The target is a TIGR02265 family protein from Archangium.

Target sequence: MPERLVYEHTVEGLFVRGLARRISPAVKQQLRQAGLDLDCKLLPAYSFDTWARCVSIAADALYPNELQSVAYQWLGARMVEGYRETFTGRLMFRVLQLLGPQRLVARTEQNFRSGNNYTEVRHTDLAANVVELCVNEPGPTRYVVQGAMLETLRAARPGDMGVRVDLIDFTAESVTFRVSWTEGA

Starting binder sequence: VAFSEDDFKAFRKRFRRQRRRAEDGGNSDLAAIFALILADIERQEDEYEAARRADERSGSSSSEEARERLRFRLAQYLVILEYAVDALEDRLQ

The two are predicted to dock like this:
């Protein structure tokens, strides 16, 4: 199995842009000790273990009174917001807004694989507006994936109400989400 | 991974073709997006070439990071291209 890597723009989206001005000097030091030095140019990629530790540090620092699942979902949303501020992210979302949610959801694997080397997605169409996605995300970062998926759908379809990303089940190595939206979206 | 100089040329050619297709179909928004992508690809290639020449002069390997960054940037653009082509083929405007 090749080492699981998280690419620079994913890390930038969360820690440089999504959490801009929210990371104290003390938290920067904790991130540096975990392998992410925000005072230097980002590396091209980070190990999944480094990514997971950094997410945990940020969750504890920014959302100390929330359940891990809630804090991680909010970090996923912040990551997408940060990505949308980048040159590439702005272009991505301009194009995503031209597509219906079914086509957007159908390419979920490709979207995540642009930011890492490991994500695999199996999807099952349950209805025209309901899809199940089985994602090979291990451990608590499954909730980061959940929040990122929800924010992506909301941002791609401004004013589209009723979008949901429900966590149905998970194992140590995978998670199943049910994605649904209002028909005609 | 397997991106070569020929792969970059193929990417630019593919994006130029889709830009022309969008222009011909009156889709100025997609045409503008493709133009911005092409400009960024050219800029990133110039940065990579500059880093490669500097490494040849100094014997360093700093261009490997530049190549990886370019590879990841092109992977994102490939996803954008896939979605944009779907939009052009399914909903000619």
């Amino acid at each position: 199995m090749p080492e699981r890597l998280v690419y620079e723009h994913t890390v930038e989206g969360l820690f440089v842009r999504g959490l801009a001005r929210r990371i104290s000097p003390a938290v920067k030091q904790q991130l540096r000790q975990a392998g992410l030095d925000l005072d230097c140019k980002l590396l091209p990629a980070y190990s999944f273990d480094t990514w997971a530790r950094c997410v945990s540090i940020a969750a504890d620092a920014l959302y100390p009174n929330e359940l891990q699942s809630v804090a991680y979902q909010w970090l996923g949303a912040r990551m997408v917001e940060g990505y949308r501020e980048t040159f590439t992210g702005r272009l991505m979302f301009r194009v995503l807004q031209l597509l219906g949610p079914q086509r957007l959801v159908a390419r979920t694997e490709q979207n995540f694989r642009s930011g890492n080397n490991y994500t695999e997605v199996r999807h099952t169409d349950l209805a025209a507006n309901v899809v199940e996605l089985c994602v090979n995300e291990p451990g608590p970062t499954r909730y980061v994936v959940q929040g990122a998926m929800l924010e992506t759908l909301r941002a791609a379809r401004p004013g589209d109400m009723g979008v949901r990303v429900d966590l149905i089940d998970f194992t140590a190595e995978s998670v199943t989400f049910r994605v649904s939206w209002t028909e005609g979206a | 991974v397997a991106f070569s100089e020929d792969d970059f040329k193929a990417f630019r050619k593919r994006f130029r073709r889709q830009r022309r297709r969008a222009e011909d179909g009156g889709n100025s928004d997609l045409a503008a997006i493709f133009a911005l992508i092409l400009a960024d690809i050219e800029r990133q290639e110039d940065e990579y070439e500059a880093a490669r020449r500097a490494d040849e002069r100094s014997g360093s390997s700093s261009s490997e990071e530049a190549r990886e960054r370019l590879r990841f940037r092109l992977a994102q653009y490939l996803v954008i291209l896939e979605y944009a082509v779907d939009a052009l083929e399914d909903r000619l405007q």

All structures and binding outcomes here are computed predictions, not laboratory measurements.

## Trial 1: E65D

Problem: In helix 3 of the starting binder, the initial reference, E65 rests against target P44. What does E65D do?

Solution: Predicted binding is improved, and this design becomes the reference. D65 still touches target P44. The shorter side chain may position the same charge more comfortably, but the contacts do not explain the gain.

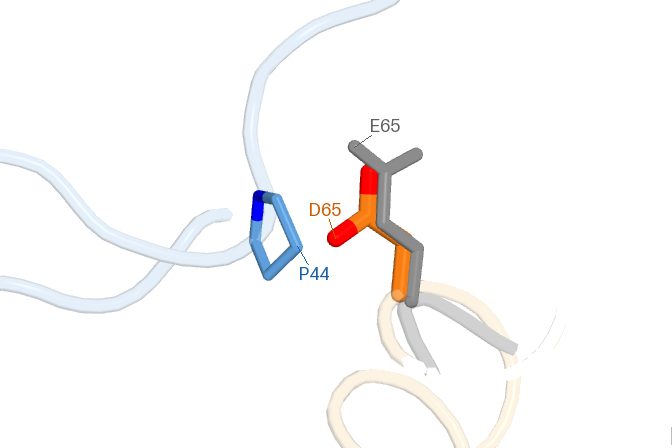
E65D beside target P44, with the old side chain gray, the new one orange and the target residue blue. In every panel, a dashed line is a polar contact in that particular model; the text follows the consensus of the predictions, so the two can differ.

## Trial 2: I33L

Problem: Binder I33, in helix 2, contacts target L91, R94 and V95. How does I33L compare?

Solution: It ranks worse than the reference. L33 keeps target L91 and R94 but loses V95, and binder E82 loses its salt bridge to target R107. Leucine matches isoleucine in size, so branching probably matters here.

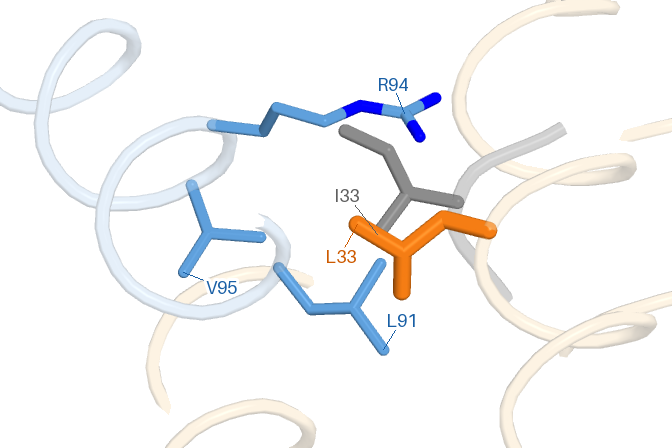
I33L with target L91, R94 and V95.

## Trial 3: D40G

Problem: Binder D40, in helix 2, lies against target F87. What follows from D40G?

Solution: Predicted binding is greatly reduced. G40 hardly reaches target F87, although binder L36 now meets that ring. Glycine removes the side chain and may also loosen the helix.

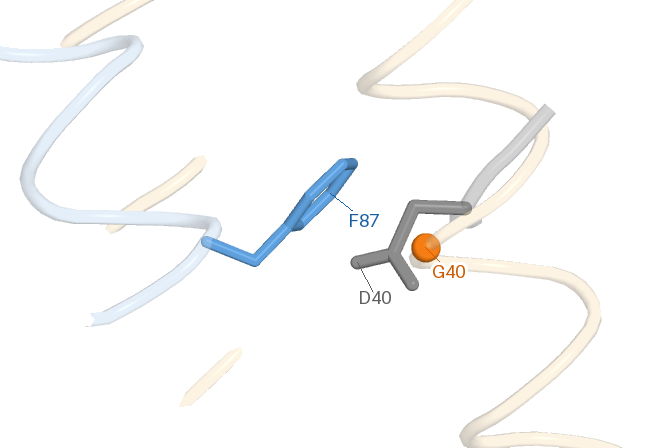
D40G beside target F87.

## Trial 4: D40L

Problem: D40L replaces the binder's acid beside target F87 with a hydrophobic residue. How does it rank?

Solution: It ranks about level with the reference, which stays. L40 keeps the contact with target F87, while binder I80 loses target L91. The charge at position 40 appears dispensable.

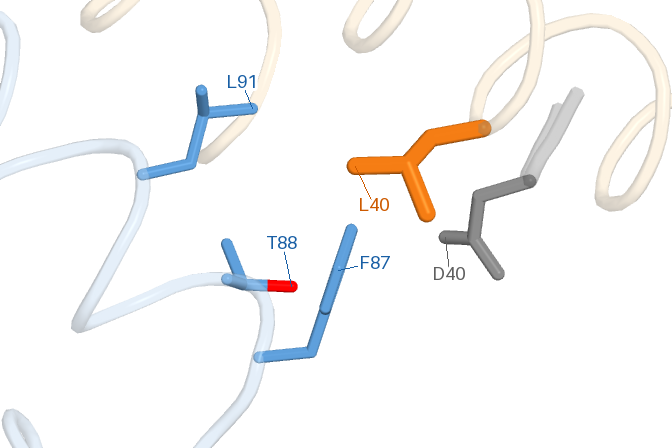
D40L with target F87, T88 and L91.

## Trial 5: R73H

Problem: Binder R73, in helix 3, only grazes target T88. What is the effect of R73H?

Solution: The variant is a poorer predicted binder. H73 also just grazes target T88, while binder Y77 loses that residue and binder E82 loses its salt bridge to target R107. Arginine may support the interface indirectly.

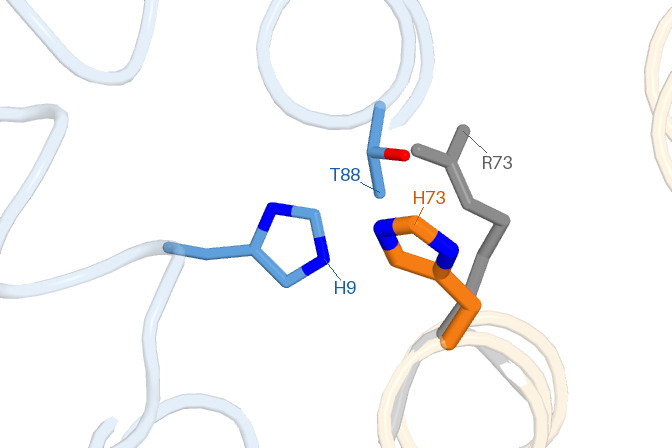
R73H with target H9 and T88.

## Trial 6: D40V

Problem: D40V puts a branched side chain where the binder's aspartate meets target F87. What happens?

Solution: Predicted binding is essentially unchanged, and the reference keeps D40. V40 touches target F87, and binder L36 moves from target L91 to F87. Since aspartate, leucine and valine all serve but glycine does not, having a side chain seems to matter more than its polarity.

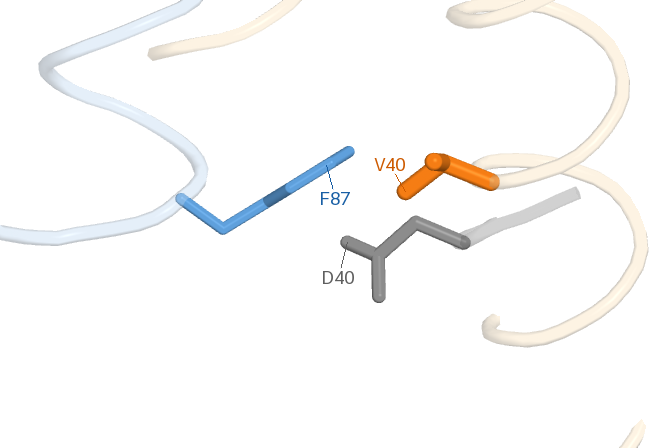
D40V beside target F87.

## Trial 7: F72M

Problem: Binder F72, in helix 3, sits against target Y7 and P44. How does F72M fare?

Solution: It scores below the reference. M72 reaches both partners, but binder Y83 loses its packing and backbone hydrogen bond with target L104. A flat ring probably fits against tyrosine and proline better than a flexible chain does.

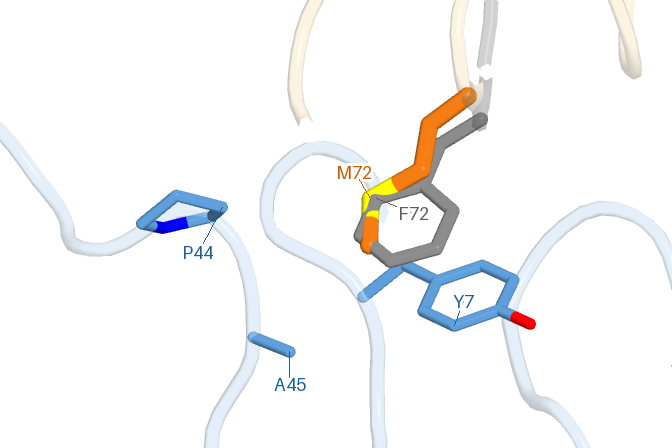
F72M with target Y7, P44 and A45.

## Trial 8: L36G

Problem: Binder L36, in helix 2, leans on target L91. What does L36G do?

Solution: It is predicted to destabilize the complex severely. G36 loses target L91 and only brushes target F87. The likely costs are lost hydrophobic packing and a more flexible helix.

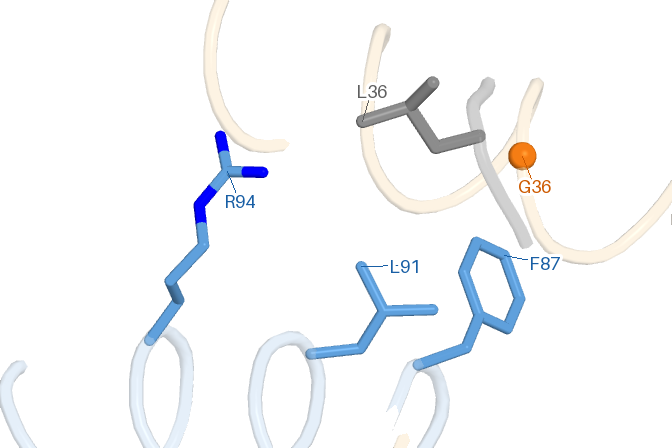
L36G with target F87, L91 and R94.

## Trial 9: A84D

Problem: Binder A84, in helix 3, makes marginal contact with target V95. Where does A84D rank?

Solution: It ranks far worse than the reference. D84 forms a salt bridge with target R107, but the binder shifts, separating its L30 from target L98 and its I33 from target V95. A charge probably cannot settle in the hydrophobic space that alanine occupies.

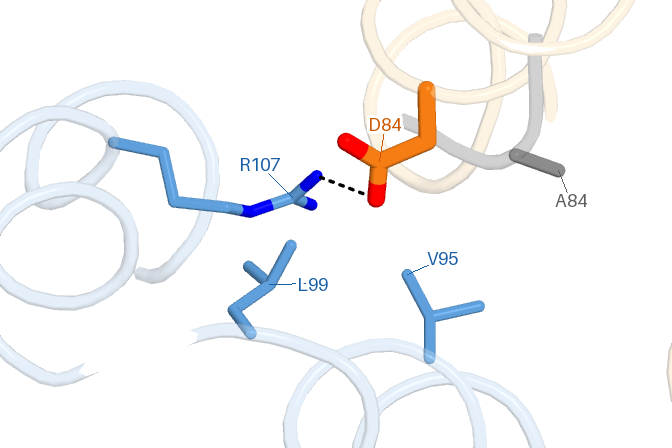
A84D with target V95, L99 and R107, the old binder superimposed on the new pose.

## Trial 10: R73Y

Problem: R73Y places a ring where the binder's arginine skims target T88. What is the result?

Solution: Predicted binding is reduced. Y73 makes fuller contact with target T88, but binder Y83 loses its hold on target L104. As with histidine, contacts farther along the helix suffer, which may outweigh any local gain.

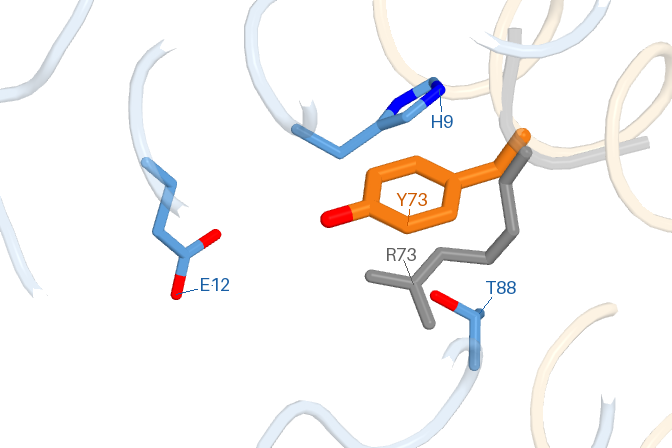
R73Y with target H9, E12 and T88.

## Trial 11: I33M

Problem: I33M substitutes an unbranched chain for the binder's isoleucine against target L91, R94 and V95. How does it compare?

Solution: This design is a poorer predicted binder. M33 retains target L91 and V95 but loses R94, and binder E82 loses its salt bridge to target R107. Together with I33L, this suggests that the site prefers isoleucine's shape.

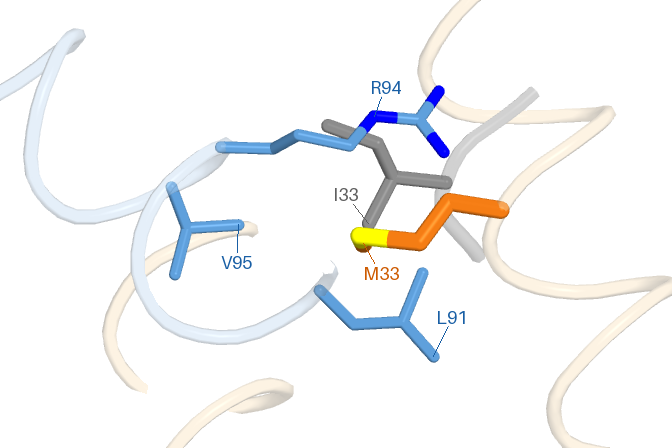
I33M with target L91, R94 and V95.

## Trial 12: I80E

Problem: Binder I80, in helix 3, contacts target L91 and M92. What follows from I80E?

Solution: The design scores far below the reference. Its placement on the target is too uncertain for new contacts to be described. Burying a charge against leucine and methionine is the likely penalty.

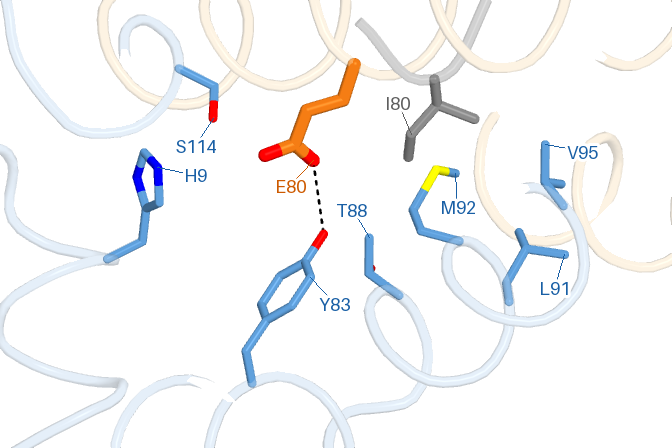
I80E with nearby target residues, including T88, L91, M92 and V95.

## Trial 13: F72W

Problem: F72W enlarges the binder's ring against target Y7 and P44. How does it fare?

Solution: It ranks worse. W72 keeps target Y7 but loses P44, and binder Y83 again parts from target L104. With methionine also poorer, phenylalanine's size and shape both seem to count.

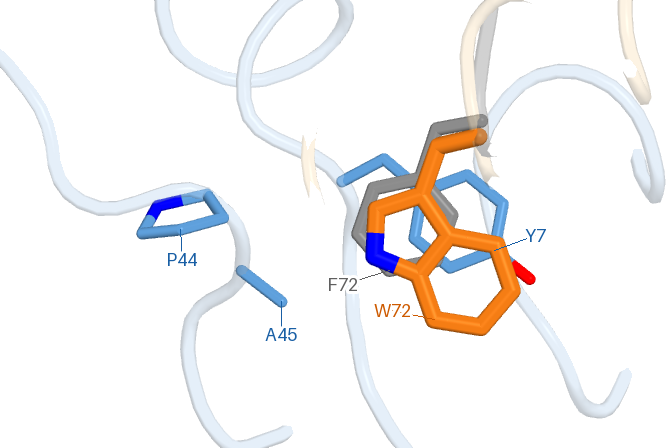
F72W with target Y7, P44 and A45.

## Trial 14: L30V

Problem: Binder L30, in helix 2, rests on target L98. What does L30V do?

Solution: The change is predicted to stabilize the complex, making E65D/L30V the reference. V30 scarcely reaches target L98, which binder A87 now contacts, and binder I33 loses target L91. The smaller residue may let helix 3 settle closer, though the A87 contact also appears in poorer variants and cannot alone explain the gain.

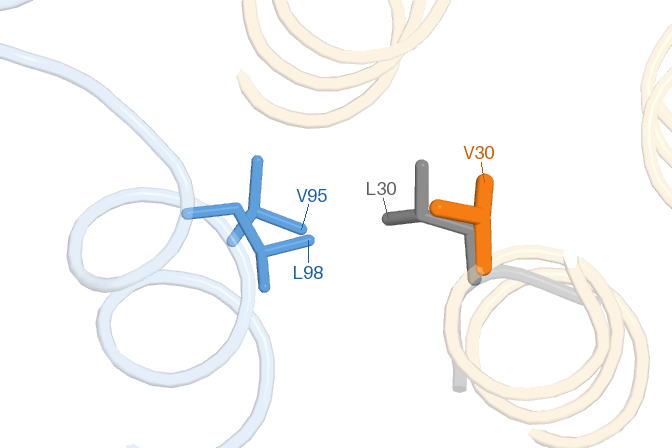
L30V with target V95 and L98.

## Trial 15: A87I

Problem: Binder A87, in helix 3, touches target L98 in the reference. What is the effect of A87I?

Solution: Predicted binding is reduced. I87 reaches both target L98 and L99, but binder Y83 trades its hydrogen bond to the backbone of target L104 for one to that of R107, and binder V79 loses target N111. The added bulk may nudge the helix out of place.

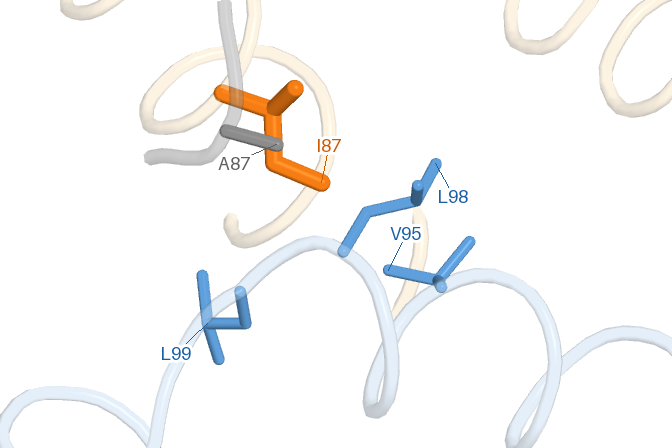
A87I with target V95, L98 and L99.

## The resulting design

The best design is E65D/L30V, a far better predicted binder than the starting design, and its interface is modelled with confidence.

Final binder sequence: VAFSEDDFKAFRKRFRRQRRRAEDGGNSDVAAIFALILADIERQEDEYEAARRADERSGSSSSEDARERLRFRLAQYLVILEYAVDALEDRLQ

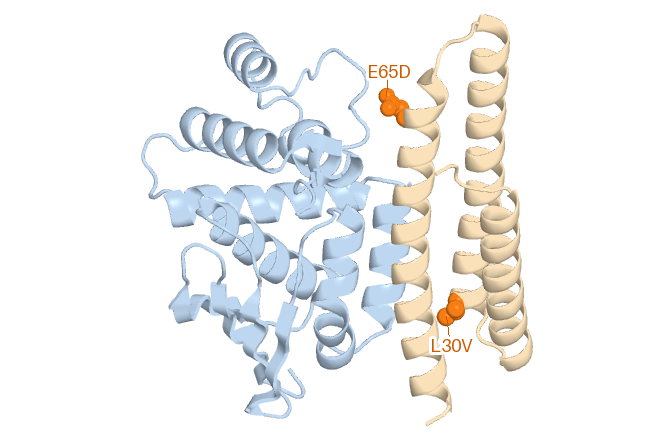
The whole final complex, with the target pale blue, the binder pale orange and the side chains changed by E65D/L30V as orange spheres.

## What this target wants

The predictions favor a hydrophobic core on binder helix 3. There, I80 meets target L91, M92 and V95, while binder Y83 lies among target M92, L96, L99 and L104. Phenylalanine is preferred at binder position 72, against target Y7 and P44, and alanine fares better than the replacements tried at 84 and 87. Binder helix 2 contributes isoleucine at 33, leucine at 36 and a side chain, acidic or hydrophobic, at 40 against target F87.

Polar contacts surround this core in the model. Binder R69 pairs with target E8, binder Q76 hydrogen-bonds to target H9 and Y83, and binder E82, D86 and D90 form salt bridges with the target's R103 and R107 patch. These binder positions, like 83, are never varied, so their importance is inferred. At the binder's margins, the predictions favor the shorter V30 and D65 and the original R73.

They disfavor glycine at binder positions 36 and 40, acids at 80 and 84, and extra bulk at 72 and 87. A new local contact is no guarantee of better predicted binding when contacts elsewhere are disturbed.